# Fitting a minibinder to a bacterial thioesterase

A surface that mixes oily side chains with positive charges poses an awkward chemical problem. Nonpolar groups favor being covered, while charged groups need water or a polar partner. The site on this bacterial thioesterase (YiiD_Cterm) had both, spread over helices and neighboring loops.

The target sequence: MSKVHTMFERIARIPLGRHVFSRFVSLRAPYFSTIRPLITELRPGSCTIVMKDRWAVRNHLKTVHAIAMCNLCELTMGMALHPGMPSHLRWIPREMRARYLKKARGTLTGRCEFDPGRLHTGDNDLLVTVSDSSGDTVMDAVITVLVSEVKSA

The starting binder, 71 residues long: MTRLDKAFEKLRKIMPEPYAAYKANGNVEYDPYEALLEEALDDLRDLSEEEFEEFLRRYDELFEEVKRAAQ

The two are predicted to dock like this:
């Protein structure tokens, strides 16, 4: 369990704790704050993030904007991946391939889950699903991340 | 005076009510507190590692204060 995962469990013990943790994530990565993400579960290779259907994230047809959902996908993948990344490895995103499967209304949940032991140097494809409150998948995205060795000194 | 002092002054005002509601009802509406929480933490950009560790220590102390006040 990484330091970030331990901090999540520690901070999240009380009401509003997950909001406190999620705000610190947003302060370190301010573009993600535009969806006001709430991280509800965080473990190595696993992350769940909730976003509310707020006016600021809607398109003109009053559904959640596709780009807001892409924001959610990238944050969910990054939090599932980054805190458990061994110090000798680094990663960068190379590609996101998104499918928009259903009109998105109401509170949305992003979910990313993978086996950290299957990560390798080179390209790794990671799946994020976005579901609505009825449990229907409204979007999924495959994010290709390039994992490489950190150059020493 | 410090950024942490200002943040905890605000958090100390925010955190007791939702804790008491959760203890009493098993649930709480978080929406009323979201903007207040954002304001309380807004100044904590770019904390050093030492400042973040101090935040965690004071956060734990606040939680104990909130628990005692709810007994």
């Amino acid at each position: 369990m990484s330091k970030v995962h331990t901090m999540f469990e520690r901070i999240a013990r009380i009401p509003l704790g997950r909001h406190v943790f999620s705000r610190f994530v947003s302060l370190r990565a301010p573009y993600f704050s535009t969806i006001r993400p709430l991280i509800t579960e965080l473990r190595p290779g696993s992350c769940t993030i909730v976003m509310k259907d707020r006016w600021a994230v809607r398109n003109h047809l009053k559904t959640v904007h596709a780009i807001a959902m892409c924001n959610l996908c990238e944050l969910t993948m990054g939090m599932a991946l980054h805190p458990g990344m061994p110090s000798h490895l680094r990663w960068i995103p190379r590609e996101m391939r998104a499918r928009y499967l259903k009109k998105a209304r109401g509170t949305l949940t992003g979910r990313c889950e993978f086996d950290p032991g299957r990560l390798h140097t080179g390209d790794n494809d990671l799946l994020v699903t976005v579901s609505d409150s009825s449990g229907d998948t409204v979007m999924d995205a495959v994010i290709t991340v390039l994992v490489s060795e950190v150059k020493s000194a | 005076m410090t950024r942490l002092d200002k943040a905890f002054e605000k958090l100390r005002k925010i955190m007791p009510e939702p804790y008491a509601a959760y203890k009493a009802n098993g649930n709480v509406e978080y929406d009323p507190y979201e903007a207040l929480l954002e304001e309380a933490l807004d100044d904590l950009r770019d904390l050093s590692e030492e400042e973040f560790e101090e935040f965690l220590r004071r956060y734990d102390e606040l939680f104990e204060e909130v628990k005692r006040a709810a007994q």

A script chose substitutions in the binder, and each trial was compared with the running best. All structures and effects on binding were computed, and none was tested experimentally.

## Trial 1: Leu44Ile

When Leu44Ile was modeled, the complex was destabilized. Leu44, in a binder loop, had rested against the target's Phe24, which isoleucine only grazed. The two side chains are isomers, but isoleucine branches nearer the backbone and apparently reached the ring less well. Leucine stayed.

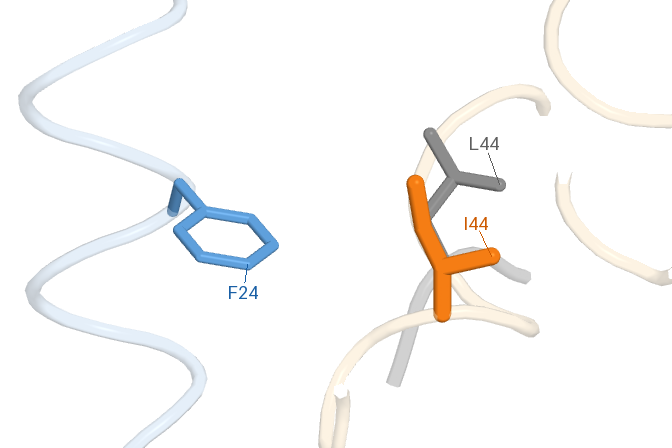
Leu44Ile beside the target's Phe24, with the old side chain in gray, the new one in orange and the target in blue. Here and below, any dashes link polar atoms that lie close in one sampled model; a bond that most other predictions lack is treated as absent in the text.

## Trial 2: Asp31Glu

Asp31Glu left predicted affinity about the same. The binder's loop aspartate had formed a salt bridge with the target's Lys52, while the longer glutamate made only glancing contact, suggesting that this bridge mattered little. The running best was unchanged.

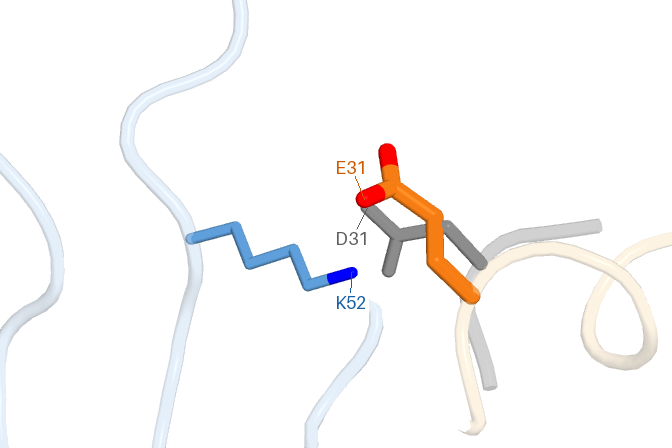
Asp31Glu with the target's Lys52.

## Trial 3: Tyr30Gln

With Tyr30Gln, engagement with the target was predicted to be impaired. The loop tyrosine had lain against the target's Pro15, Leu16 and His19. Glutamine hydrogen-bonded to that histidine but let go of the proline, and the binder's Glu53 lost its salt bridge to the target's Lys3. The new bond probably could not replace a broad ring, and tyrosine was retained.

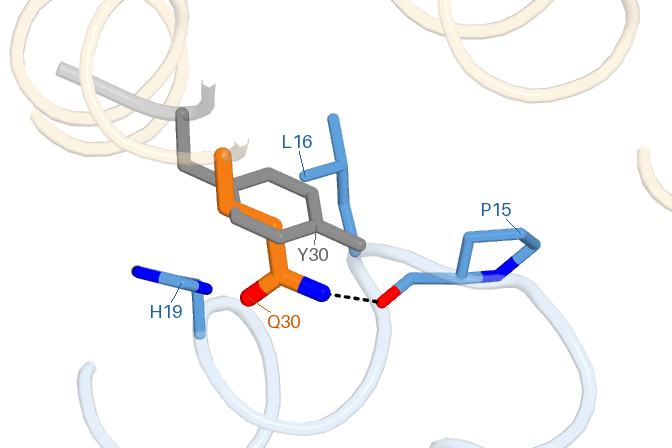
Tyr30Gln with the target's Pro15, Leu16 and His19.

## Trial 4: Leu37Asp and Phe55Trp

Modeling Leu37Asp and Phe55Trp together greatly destabilized the complex, and both were dropped. The binder's Leu37, in helix 2, had contacted the target's His19 and Val20, while its Phe55, in helix 3, had covered the target's Val20 and Phe24. The variant could not be placed reliably, so its contacts were unknown. Buried charge, excess bulk or both could have been responsible.

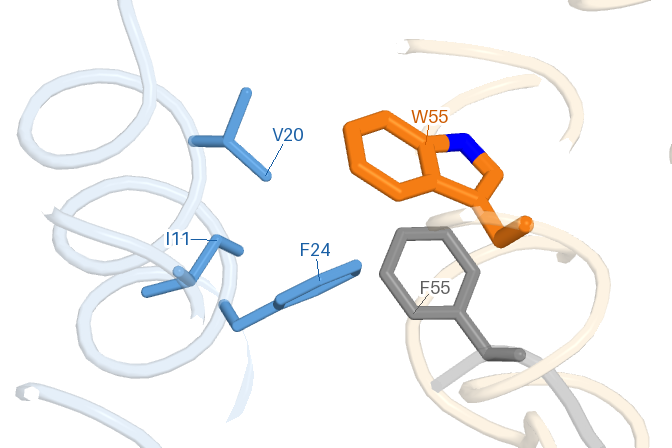
Phe55Trp with the target's Ile11, Val20 and Phe24.

## Trial 5: Glu34Trp and Tyr59Phe

Glu34Trp with Tyr59Phe brought a gain in predicted affinity and became the running best. In binder helix 2, Glu34 had touched the target's His19 and paired with its Lys52. Tryptophan gave up the salt bridge but spread across the target's His19, Ser22, Arg36 and Pro37.

In binder helix 3, Phe59 kept tyrosine's contacts with the target's Ile11, Ile14 and Val20, losing the hydrogen bond to the Ile11 backbone. Tryptophan's wider coverage was a plausible cause of the gain, but neither substitution was tried alone.

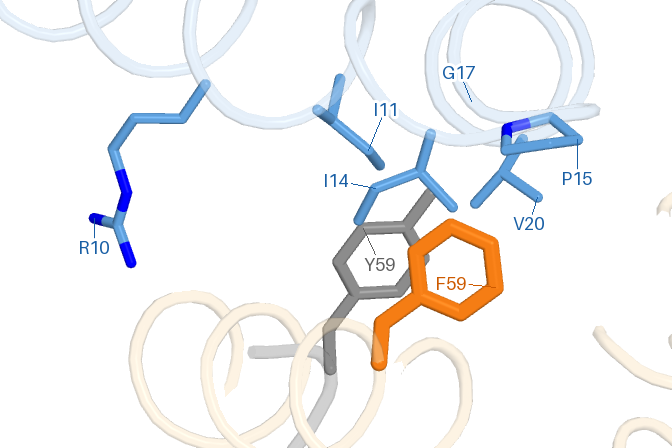
Tyr59Phe with target residues including Ile11, Ile14 and Val20.

## Trial 6: Asp60Glu

Asp60Glu was predicted to enhance engagement and was carried forward. Asp60, in binder helix 3, had originally paired with the target's Arg10 and Arg13, but in the running best it merely brushed the target's Ile14. Glutamate made a salt bridge to Arg10, probably because its extra methylene carried the charge farther.

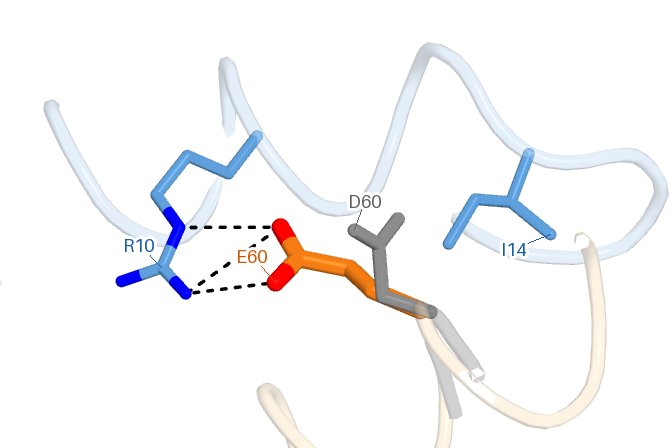
Asp60Glu with the target's Arg10 and Ile14.

## Trial 7: Arg45Gly and Phe59Glu

When Arg45Gly and Phe59Glu were modeled, the complex was strongly destabilized. In the binder loop, glycine lost most of arginine's contact with the target's Leu27. In helix 3, glutamate still met the target's Ile14 but no longer its Ile11 or Val20. A charge facing those nonpolar residues was probably costly, though glycine's flexibility may also have contributed. Neither was kept.

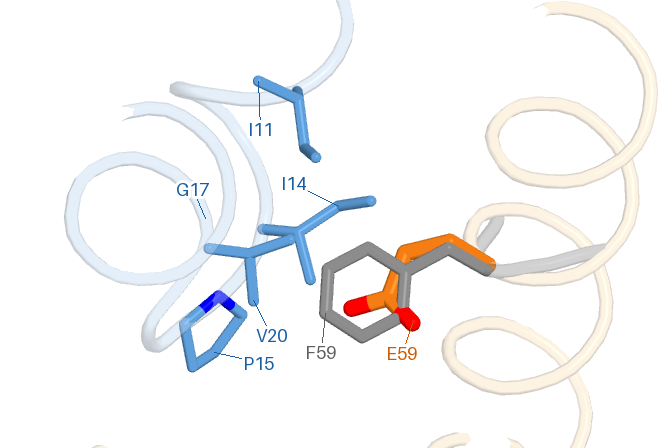
Phe59Glu with target residues including Ile11, Ile14 and Val20.

## Trial 8: Leu41Glu

Leu41Glu caused a large loss of predicted affinity. Leu41, in binder helix 2, had nestled against the target's Val20, Arg23 and Phe24. Glutamate paired with that arginine and reached the target's Leu27, but left the valine and phenylalanine, while the binder's Asp42 lost its own bridge to the arginine. Nonpolar contact had apparently been spent on merely moving a salt bridge, and leucine stayed.

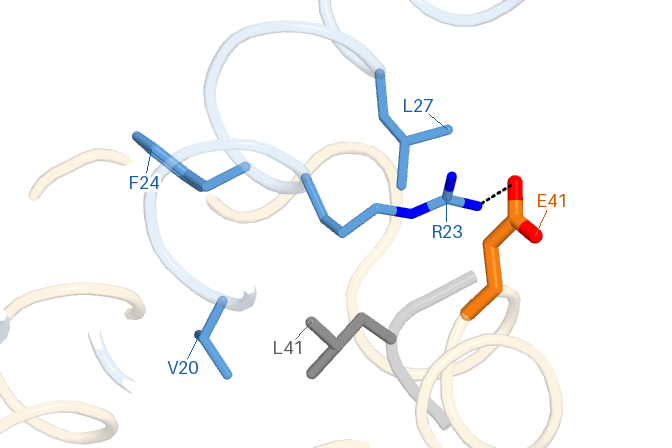
Leu41Glu with the target's Val20, Arg23, Phe24 and Leu27.

## Trial 9: Pro18Ser

With Pro18Ser, engagement was expected to improve, giving a new running best. Proline, in binder helix 1, had leaned on the target's Leu16, which serine scarcely reached. Elsewhere, the binder's Val28 and Phe59 picked up the target's His19 and Gly17, respectively, while its Trp34 left His19. Removing a rigid proline may have let the binder settle differently, but the local contacts did not explain the gain.

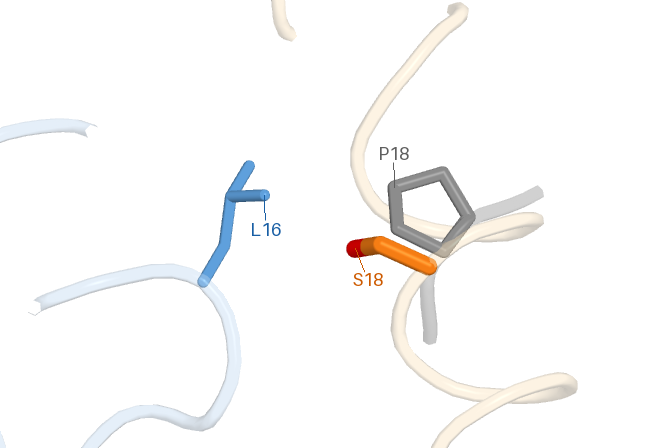
Pro18Ser with the target's Leu16.

## Trial 10: Tyr33His

Tyr33His made the modeled complex less stable and was discarded. Tyrosine, in binder helix 2, had covered the target's Leu16 and His19, whereas histidine found no lasting contact. Its smaller, more polar ring probably could not span the same surface.

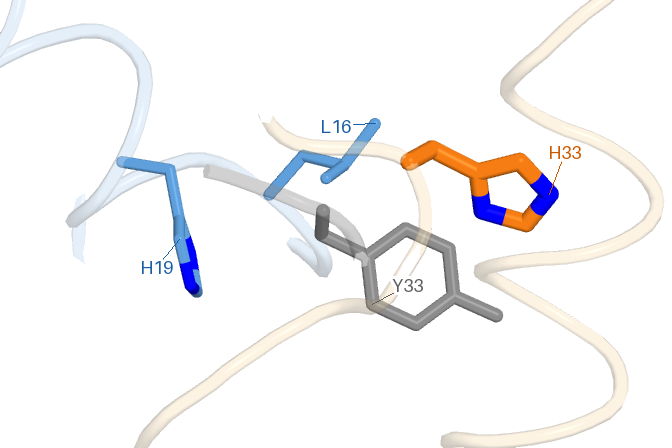
Tyr33His with the target's Leu16 and His19.

## Trial 11: Val28Asn

The Val28Asn variant fell sharply in predicted affinity. The binder's loop valine had sat against the target's Pro15 and His19. Asparagine held neither, and the binder's Tyr30 and Tyr33 also lost contacts. A small nonpolar side chain seemed to help seat this loop, and valine remained.

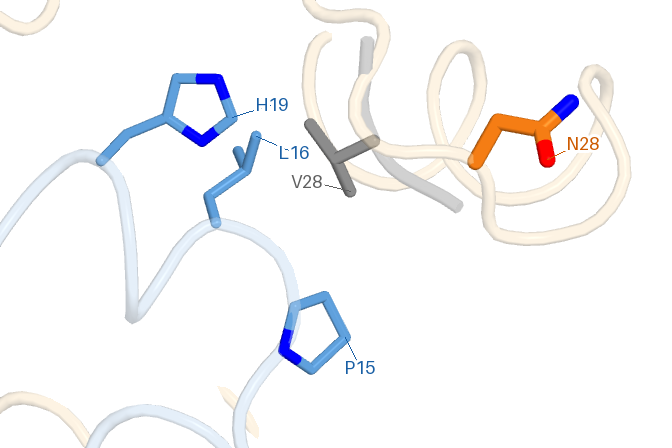
Val28Asn with the target's Pro15, Leu16 and His19.

## Trial 12: Phe55Ile

Phe55Ile was predicted to impair engagement severely and was rejected. From binder helix 3, phenylalanine had spanned the target's Val20 and Phe24, but isoleucine reached only the latter. Being nonpolar was apparently insufficient without the ring's reach and shape.

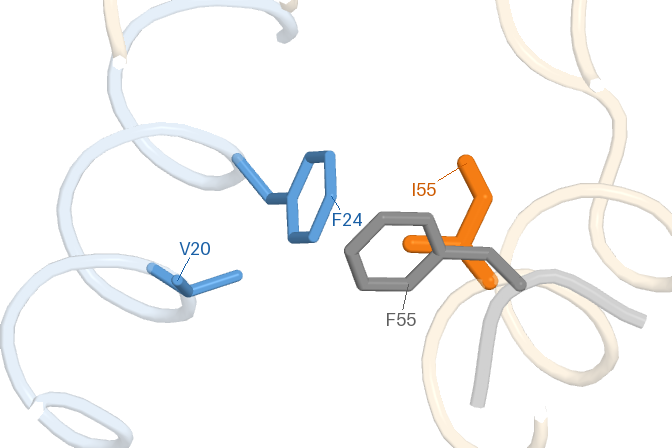
Phe55Ile with the target's Val20 and Phe24.

## Trial 13: Glu38Ile and Glu49Gln

Modeled together, Glu38Ile and Glu49Gln greatly destabilized the complex. Isoleucine, in binder helix 2, touched the target's Arg23 and Arg36 but could not keep glutamate's salt bridge to Arg36. Binder position 49, in helix 3, only skimmed the target before and after. The lost bridge was the likelier cause, although the pair left this unresolved. Both glutamates stayed.

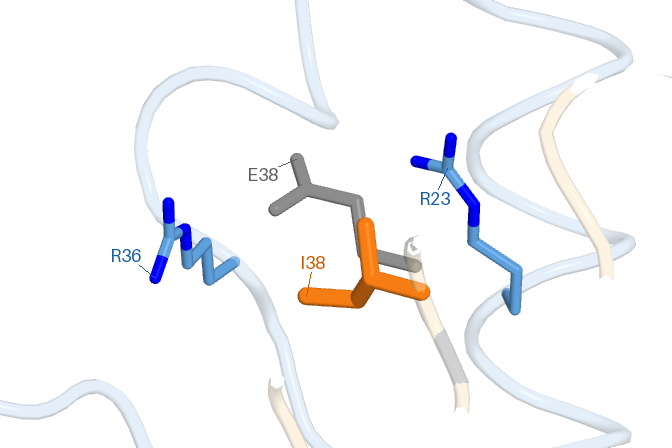
Glu38Ile with the target's Arg23 and Arg36.

## Trial 14: Leu41Gln

Leu41Gln produced a large drop in predicted affinity and was set aside. Glutamine kept leucine's contacts with the target's Arg23 and Phe24 but lost Val20, as did the binder's nearby Leu37. Since both glutamate and neutral glutamine fared badly here, the problem was probably polarity and poor fit rather than charge alone.

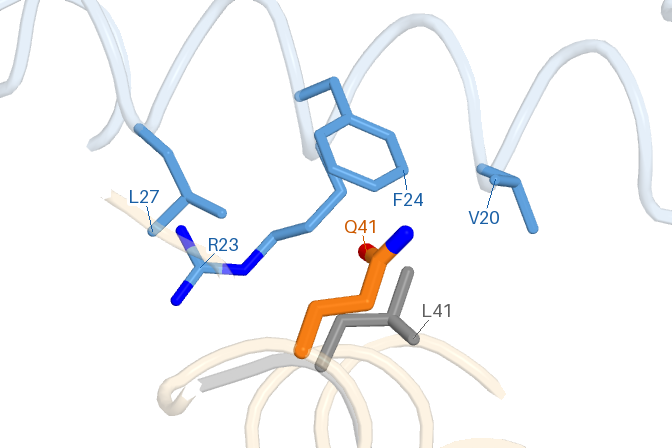
Leu41Gln with the target's Val20, Arg23, Phe24 and Leu27.

## Trial 15: Glu38Tyr

With Glu38Tyr, engagement was expected to be much weaker. Tyrosine made hydrogen bonds to the target's Arg23, Ser26 and Ser33 backbone, but the salt bridge to its Arg36 disappeared, and the binder's Val28 and Tyr30 lost contacts. As with isoleucine here, new contacts apparently could not make up for the missing charge. Glutamate was retained.

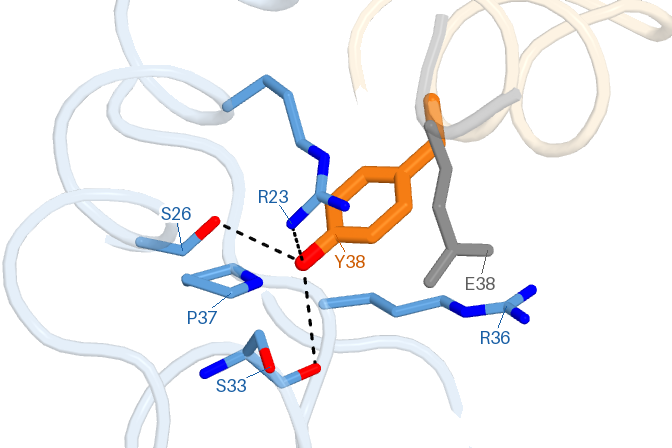
Glu38Tyr with target residues including Arg23, Ser26, Ser33 and Arg36.

## Trial 16: Glu29Leu

When Glu29Leu was modeled, the complex became far less stable. The binder's Glu29 had hydrogen-bonded through its backbone to the target's His19, while leucine only brushed the target's His19 and Leu38. Leucine has the same backbone atoms, so the loss hinted at a shift in this binder loop. The substitution was not kept.

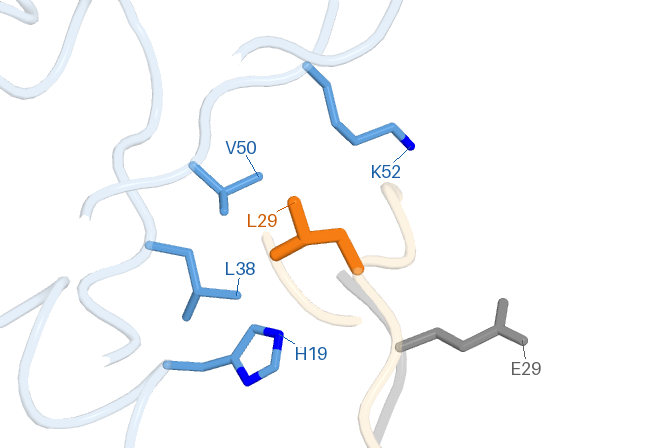
Glu29Leu with the target's His19, Leu38, Val50 and Lys52.

## The resulting design

The overall best came from trial 9 and carried Pro18Ser, Glu34Trp, Tyr59Phe and Asp60Glu. Its predicted binding was far better than the starting design's, and its interface was modeled with confidence.

The final sequence: MTRLDKAFEKLRKIMPESYAAYKANGNVEYDPYWALLEEALDDLRDLSEEEFEEFLRRFEELFEEVKRAAQ

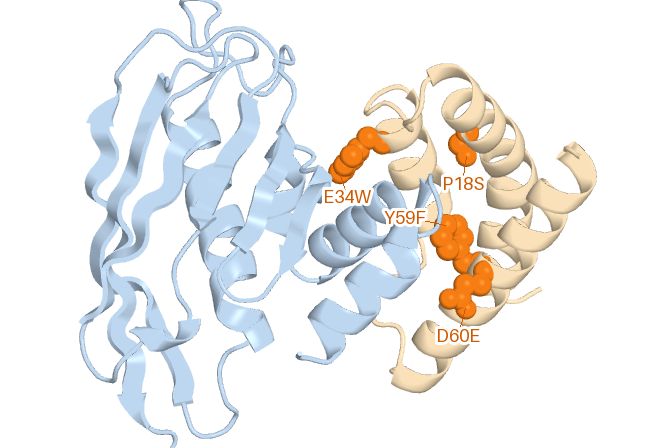
The whole final complex, with the target in pale blue, the binder in pale orange and the side chains that differ from the start as orange spheres.

## What this target wants from a binder

The predictions favored a closely fitted nonpolar center, with the binder's Leu41, Leu44 and Phe55 covering the patch around the target's Val20 and Phe24. The binder's Leu37 and Phe59 extended this surface, though those positions were changed only in paired substitutions. Near the target's Pro15, Leu16 and His19, the models preferred the binder's small Val28, aromatic Tyr33 and backbone-bonded Glu29. The binder's Tyr30 and Trp34 laid broad rings against the target's Arg36 and Leu38, with tryptophan's benefit seen only alongside Tyr59Phe.

Around that center, the predictions favored acids able to reach arginines: binder Glu38 for target Arg36, and binder Glu60 for target Arg10. They also preferred serine to proline at binder position 18, for unclear reasons. They disfavored polar side chains in the center, smaller replacements for the rings at binder positions 30, 33 and 55, and loss of the acid at position 38, even when new hydrogen bonds or salt bridges appeared in exchange.